The target is a C-type lectin domain of mouse macrophage mannose receptor 1.

Target sequence: YGKSSYSLMKLKLPWHEAETYCKDHTSLLASILDPYSNAFAWMKMHPFNVPIWIALNSNLTNNEYTWTDRWRVRYTNWGADEPKLKSACVYMDVDGYWRTSYCNESFYFLCK

Starting nanobody, numbered sequentially along the chain: QVQLVESGGGLVQAGGSLRLACIASGRTSDINAMAWFRQAPGKEREFVAAIFSNSGRAYYGESVKGRFTISRDNAKNTVYLQMNRLKPEDTAVYFCAALLRGGFFDGRPESMDFWGQGTQVTVSS

Structure prediction before any mutation:
């Protein structure tokens, strides 16, 4: 469960559209709950050297980052000076670290 | 199991419009999504558009977003591709494809379960 079920979507979509695309396959935008899952996700994206959306975002009200599948946020892999944006969506960068971006930016993404 | 037949291709001048149709037959209840791809001479097949059966949501490749519209008539098991503001770069063989339930379209043509024979679209300058 988790690691072996990650699928890299080679379509560039804004974050919310990426979430709905995963749902159209009876799947969810990927949450990353431990270092093993982070390494596995990174290996999926590695051949393409591209950033990918993951299922972490924040809202304007609380500026609190949460997984969309409602798993508790215990493990994080923030890049330097992250999270830097408020009310943002989160991507895994080519180095495997998490960074914030505007949710209307288009990236490849990971479904679980 | 599933057969796909495209129609509506032809010659059109740049700036013009064309509508392609793809009729699905056989076990059409097993289809989760229908999609259009295109292949220009010497190039790999490129994703154009997809529409999902249950949600009705449509997704587009970057090169056609805003110009092409995919739609579905569930009663006729037919998917349409309305192509507007056509450019010479849109010249290609257009293929209809189907994704079965349980399948996962990751953006690559290899993920699709069934293919039509293709219809030629030629956009003259």
């Amino acid at each position: 469960y988790g690691k072996s079920s990650y699928s890299l979507m080679k379509l560039k979509l804004p974050w919310h559209e990426a979430e709905t695309y995963c749902k159209d396959h009876t799947s969810l935008l990927a949450s990353i709950l431990d270092p093993y899952s982070n390494a596995f996700a990174w290996m999926k994206m590695h051949p393409f050297n591209v950033p990918i959306w993951i299922a972490l975002n924040s809202n304007l009200t609380n500026n609190e980052y949460t997984w969309t599948d409602r798993w508790r946020v215990r493990y994080t892999n923030w890049g330097a000076d992250e999270p830097k944006l408020k009310s943002a969506c989160v991507y895994m960068d080519v180095d495997g670290y998490w960074r914030t971006s505007y949710c209307n930016e288009s990236f490849y993404f990971l479904c679980k | 199991q599933v057969q796909l037949v495209e129609s509506g291709g032809g010659l059109v001048q740049a700036g013009g419009s064309l509508r392609l149709a793809c009729i699905a037959s056989g076990r059409t209840s097993d289809i989760n999504a229908m999609a259009w791809f295109r292949q220009a001479p010497g190039k790999e097949r490129e994703f154009v558009a997809a529409i999902f059966s249950n949600s009705g949501r449509a997704y587009y490749g970057e090169s056609v977003k805003g110009r092409f519209t995919i739609s579905r008539d569930n009663a006729k098991n037919t998917v349409y591709l309305q192509m507007n503001r056509l450019k010479p770069e849109d010249t290609a063989v257009y293929f209809c494809a189907a994704l079965l339930r349980g399948g996962f379209f990751d953006g690559r043509p290899e993920s699709m379960d069934f293919w039509g024979q293709g219809t030629q679209v030629t956009v003259s300058s």

Every structure and outcome here comes from computation, and none has been measured.

## Mutant 1: F52N, F105L, G107V

Given F52N, F105L and G107V, the binder is predicted to bind worse than the starting design, our first baseline. Its Phe52 in CDR2 lies against target Tyr21, Asp24 and His25, while the backbone of its Phe105 in CDR3 hydrogen-bonds to that same tyrosine and histidine. The mutant cannot be placed reliably, so the cost of removing two rings is only a guess.

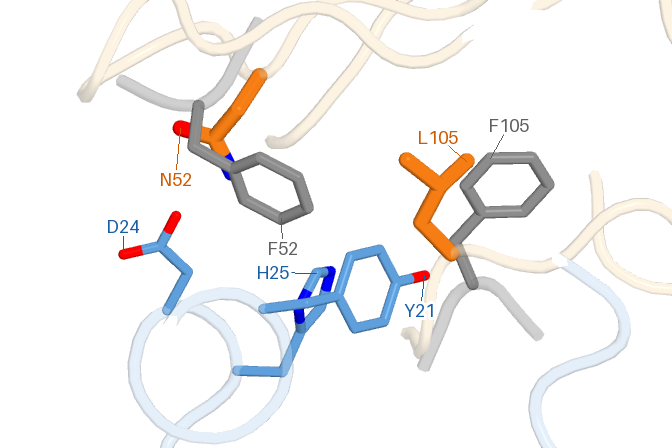
F105L and F52N near target Tyr21, Asp24 and His25, with old side chains gray, new ones orange and target residues blue. Each close-up shows one of several predicted models, with close polar atoms joined by dashes; the description keeps to bonds found in a majority of the models.

## Mutant 2: D106I, R108E

Together, D106I and R108E hurt predicted binding. In the baseline's CDR3, Asp106 rests on target Met9 and pairs backbones with target Lys10, whose positive charge sits close to binder Arg108. Glutamate ought to suit that lysine, but without a dependable model I cannot separate the two mutations.

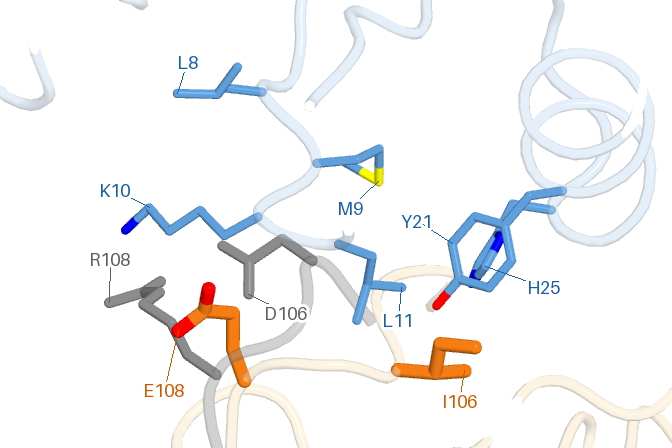
D106I and R108E laid onto the baseline pose, with target Leu8, Met9, Lys10, Leu11, Tyr21 and His25.

## Mutant 3: F52M, F104M, D106T

As I read the prediction, F52M, F104M and D106T are a gain for binding, and they form the new baseline. Binder Met104 keeps target Met9, His25 and Cys111 but gives up Ser7 and Ser27, while Thr106 preserves the backbone pairing. Binder Met52 only grazes the helix, and Ser55 and Arg57 lose their bonds to target Asp24.

In exchange, binder Glu62, Phe105 and Arg108 reach target Lys12, Leu11 and Phe48, respectively. Flexible methionines may let the loops settle differently, though no single mutation can take the credit.

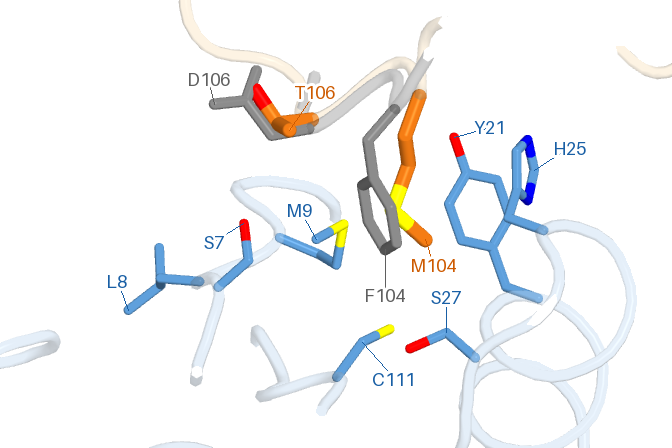
F104M and D106T with target Ser7, Met9, His25, Ser27 and Cys111.

## Mutant 4: Y59N, T106S, G107Y

Were the binder to take on Y59N, T106S and G107Y, we would expect a large loss of binding. Its Tyr59 in CDR2 covers target Leu13 and Tyr21, and its Gly107 skims target Lys10 and Leu11. No convincing complex emerges. Stripping a ring from the first site or crowding one into the second could be responsible.

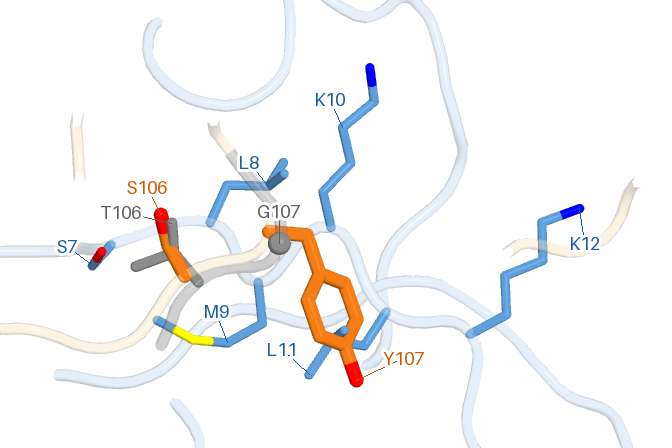
T106S and G107Y laid onto the baseline pose, along target Ser7 through Lys12.

## Mutant 5: A33L

For A33L, the computed call is improved binding, and the mutation is carried forward. Binder Ala33 in CDR1 has no steady contact, whereas leucine just reaches target Tyr21 and His25. Binder Met52 now settles against His25, and Arg57 recovers target Thr20 and its salt bridge to Asp24, although binder Phe105 and Arg108 let go of target Leu11 and Phe48. I suspect leucine fills a gap and supports CDR2 against the helix.

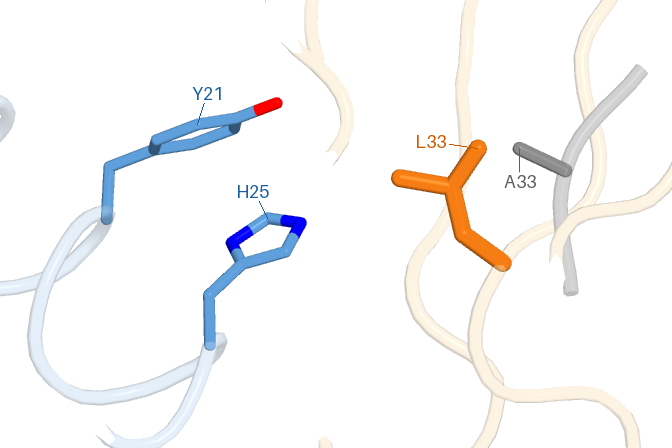
A33L beside target Tyr21 and His25.

## Mutant 6: M52R, T106L, D113N

With M52R, T106L and D113N, the predicted change in binding is a decrease. Binder Arg52 hydrogen-bonds to target His25, but the Phe105 backbone loses its bond to that histidine, perhaps a poor trade. Contacts with target Thr20 and Cys111 also go. Binder Leu106 retains threonine's contacts, and position 113 stays off the interface.

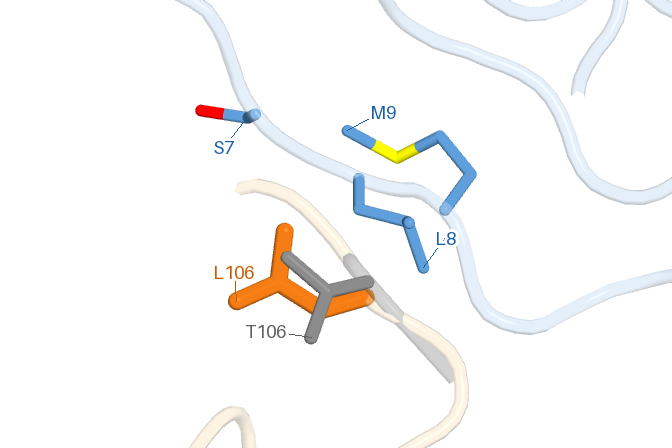
T106L beside target Ser7, Leu8 and Met9.

## Mutant 7: L33F, R57L, R108Y

If the binder is given L33F, R57L and R108Y, it is expected to bind far worse. There is no trustworthy pose to inspect. Leucine cannot replace binder Arg57's salt bridge to target Asp24, but either new ring might also fit badly.

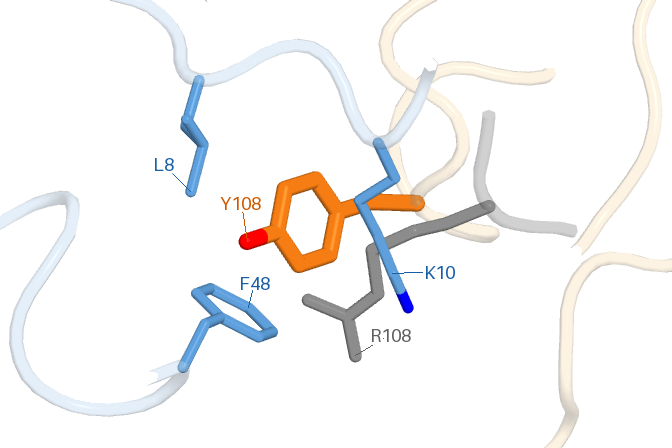
R108Y with target Leu8, Lys10 and Phe48.

## Mutant 8: S55G, T106I

The S55G and T106I pair hurts modelled binding. Binder position 55 loses its light touch on target Asp24, and Met104 slips off target Cys111, while Ile106 keeps the backbone pairing. Isoleucine or leucine at 106 has now appeared in three weaker mutants, though always alongside other mutations.

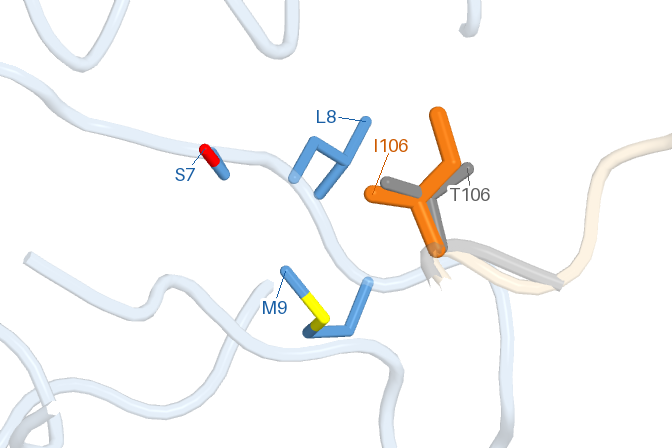
T106I beside target Ser7, Leu8 and Met9.

## Mutant 9: F105Y

I read F105Y as a large loss for predicted binding. Binder Tyr105 keeps both backbone hydrogen bonds and touches target Leu11. Elsewhere in the binder, Tyr59 gains a bond to target Asp24 and Met104 loses target Cys111. These contacts do not explain so steep a drop, though burying the added hydroxyl could be costly.

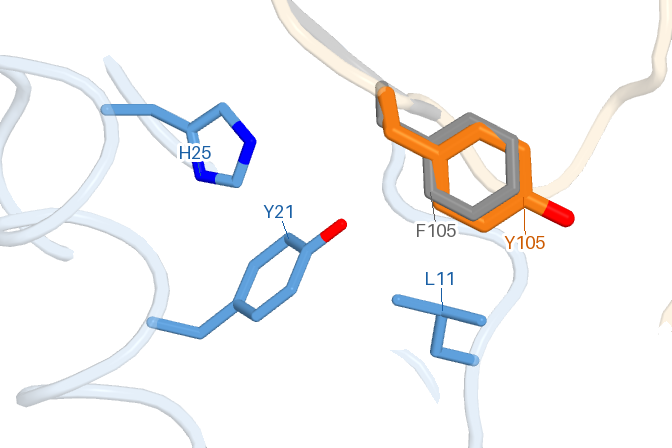
F105Y with target Leu11, Tyr21 and His25.

## Mutant 10: N32D

Were the binder to adopt N32D, the expected result would be much weaker binding. Its Asn32 brushes target Asp24 and His25, so the mutation puts one acid near another, and repulsion is plausible. Binder Arg57 leaves target Thr20 and Asp24 for Glu17, and binder Lys65 loses its hydrogen bond to the backbone of target Lys12.

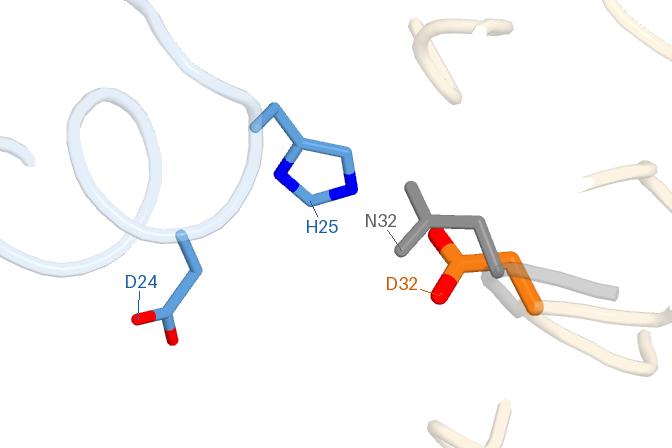
N32D beside target Asp24 and His25.

## Mutant 11: F105V

The call on F105V is greatly weakened predicted binding, with no reliable docking arrangement. Although binder Phe105 bonds to target Tyr21 and His25 through its backbone, its side chain evidently matters. A plain phenyl ring may position the loop in a way that neither the small valine nor the more polar tyrosine can.

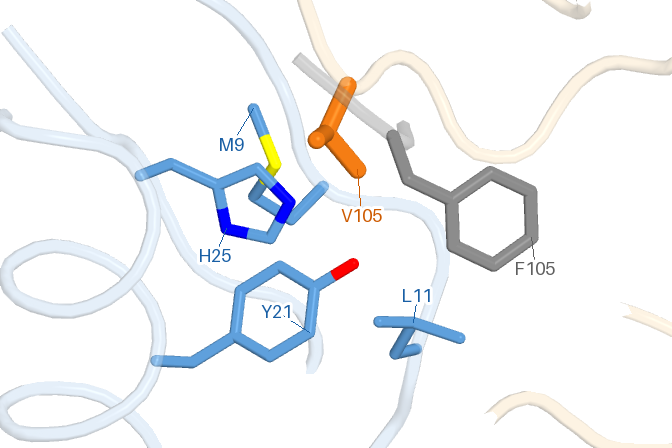
F105V laid onto the baseline pose, with target Met9, Leu11, Tyr21 and His25.

## Mutant 12: Y59M

For Y59M, computed binding shows a large decrease, and the binder's placement becomes uncertain. Methionine is hydrophobic, but it presumably cannot reproduce the fit of binder Tyr59's flat, hydroxyl-tipped ring against target Leu13 and Tyr21.

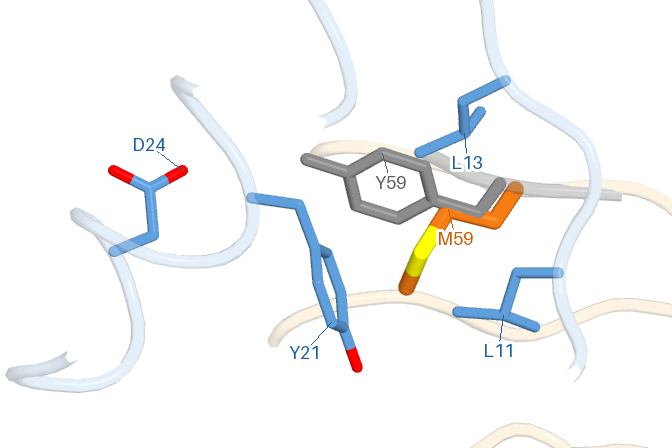
Y59M with target Leu11, Leu13, Tyr21 and Asp24.

## Mutant 13: L99F, F105N, R108I

Given L99F, F105N and R108I, the binder is predicted to bind far worse. These CDR3 positions face target His25, Tyr21 and Lys10 in the baseline, but the mutant's contacts are unresolved. Losing binder Phe105 is my first suspect, since both single mutations there fare so poorly.

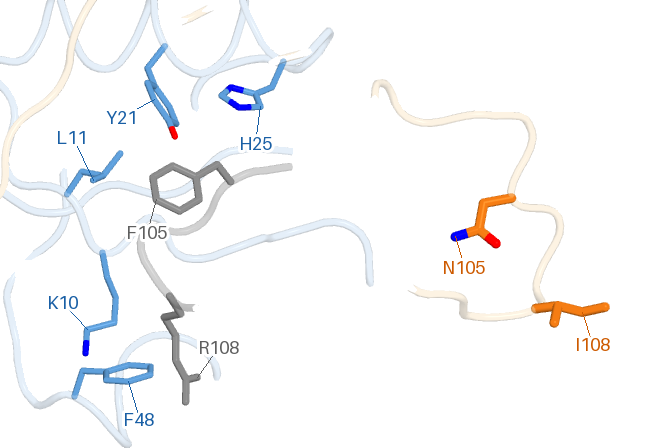
F105N and R108I laid onto the baseline pose, with target Lys10, Leu11, Tyr21, His25 and Phe48.

## Mutant 14: Y59F

The Y59F change hurts predicted binding badly. Binder Phe59 holds target Tyr21 but loses Leu13. Nearby, binder Met52 comes off target His25, and Arg57 swaps target Thr20 and Asp24 for Glu17. New contacts with target Leu8 and Leu11 do not compensate. Only a hydroxyl is missing, so I infer that it helps seat CDR2, although it makes no steady hydrogen bond to the target in this baseline.

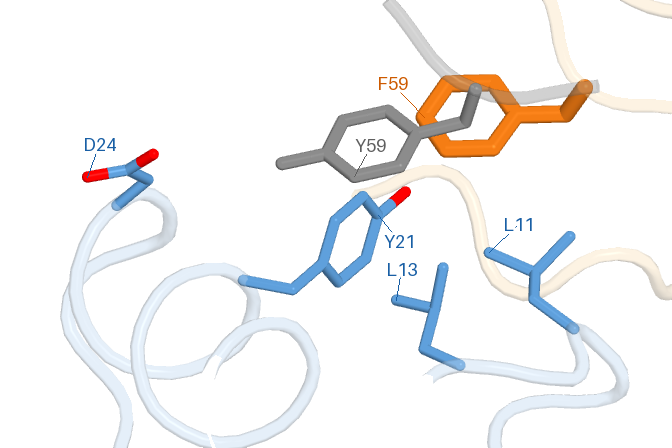
Y59F with target Leu11, Leu13, Tyr21 and Asp24.

## Mutant 15: R108E, M112L

The way I see it, R108E with M112L is a predicted gain for binding, and both enter the baseline. Binder Glu108 still lies against target Lys10 and now forms a salt bridge with it, while Leu112 makes no steady contact. The gain comes despite binder Glu62 and Lys65 releasing target Lys12.

Charge pairing is the likeliest cause, though R108E is not isolated. Its earlier poor showing may reflect the accompanying D106I or the different baseline.

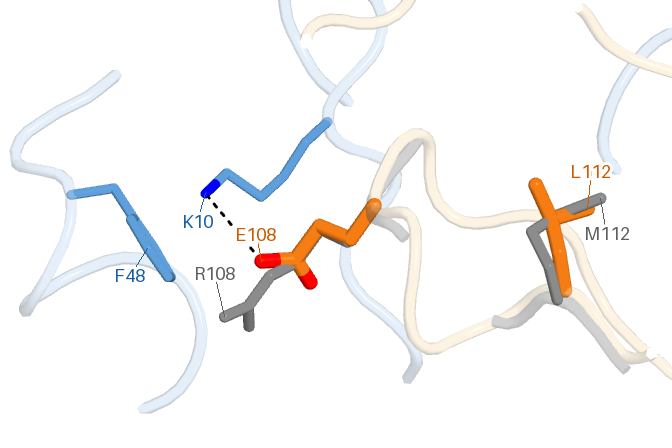
R108E and M112L with target Lys10 and Phe48.

## Mutant 16: N32F

Were the binder to take on N32F, predicted binding would be about the same, so the baseline keeps Asn32. The new ring leans on target His25 and the contacts with target Lys12 return, but binder Met52 loses His25 and Met104 loses target Cys111. The exchanges appear to cancel.

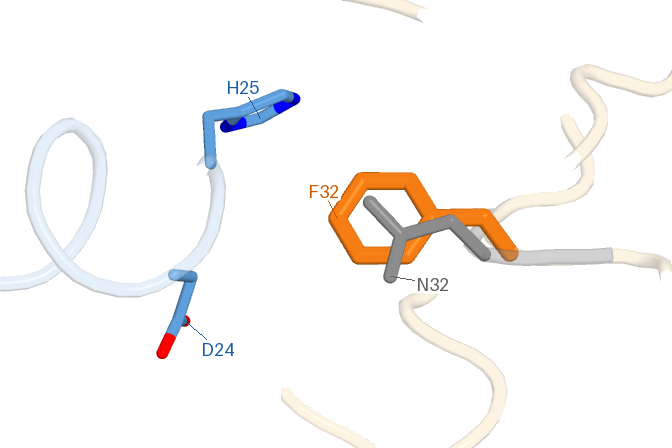
N32F beside target Asp24 and His25.

## Mutant 17: L99R

For L99R, the computed call is weaker binding than the baseline. Either side chain only grazes target His25, and binder Glu62 regains target Lys12, so the contacts offer no explanation. A charge may simply sit poorly at the base of CDR3.

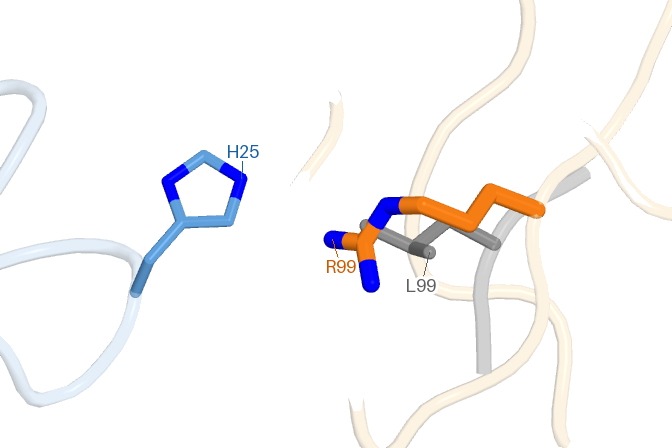
L99R beside target His25.

## Mutant 18: Y59W, L99F

With Y59W and L99F, the expected change in binding is a large decrease. No credible pose remains. Tryptophan may be too bulky for binder Tyr59's place on target Leu13 and Tyr21, although Phe99 could contribute too.

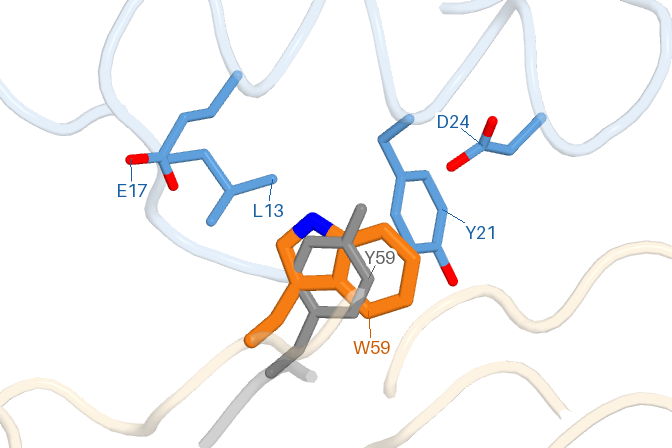
Y59W with target Leu13, Glu17, Tyr21 and Asp24.

## What this target wants

The best design is mutant 15, carrying A33L, F52M, F104M, D106T, R108E and M112L. It is predicted to bind far better than the start, with moderate confidence in the modelled interface.

Final sequence: QVQLVESGGGLVQAGGSLRLACIASGRTSDINLMAWFRQAPGKEREFVAAIMSNSGRAYYGESVKGRFTISRDNAKNTVYLQMNRLKPEDTAVYFCAALLRGGMFTGEPESLDFWGQGTQVTVSS

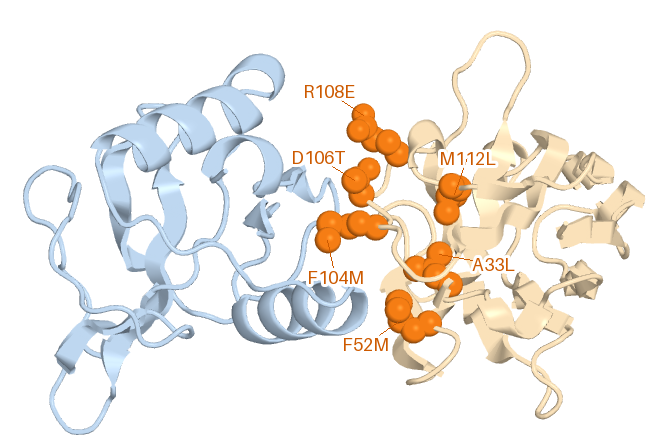
The final complex, with the target pale blue, the binder pale orange and side chains that differ from the start as orange spheres.

Above all, the predictions favor keeping binder Tyr59 on target Leu13 and Tyr21, and binder Phe105 with its backbone bonded to target Tyr21 and His25. Around the helix, they favor leucine at binder position 33 and an Arg57 paired with target Asp24. Hydrophobic binder side chains complete the surface: Met52 on target Asp24 and His25, Met104 on target Met9, His25 and Cys111, and framework Phe47 on target Leu11.

At target Lys10, the favored partners are binder Thr106 for the backbone and an acidic Glu108 for the charge, although these, like the methionines, succeed only as parts of combined mutations and are never tested alone.

The predictions argue against even conservative replacements at binder positions 59 and 105, aspartate at 32, arginine at 99 and, less certainly, large aliphatic side chains at 106.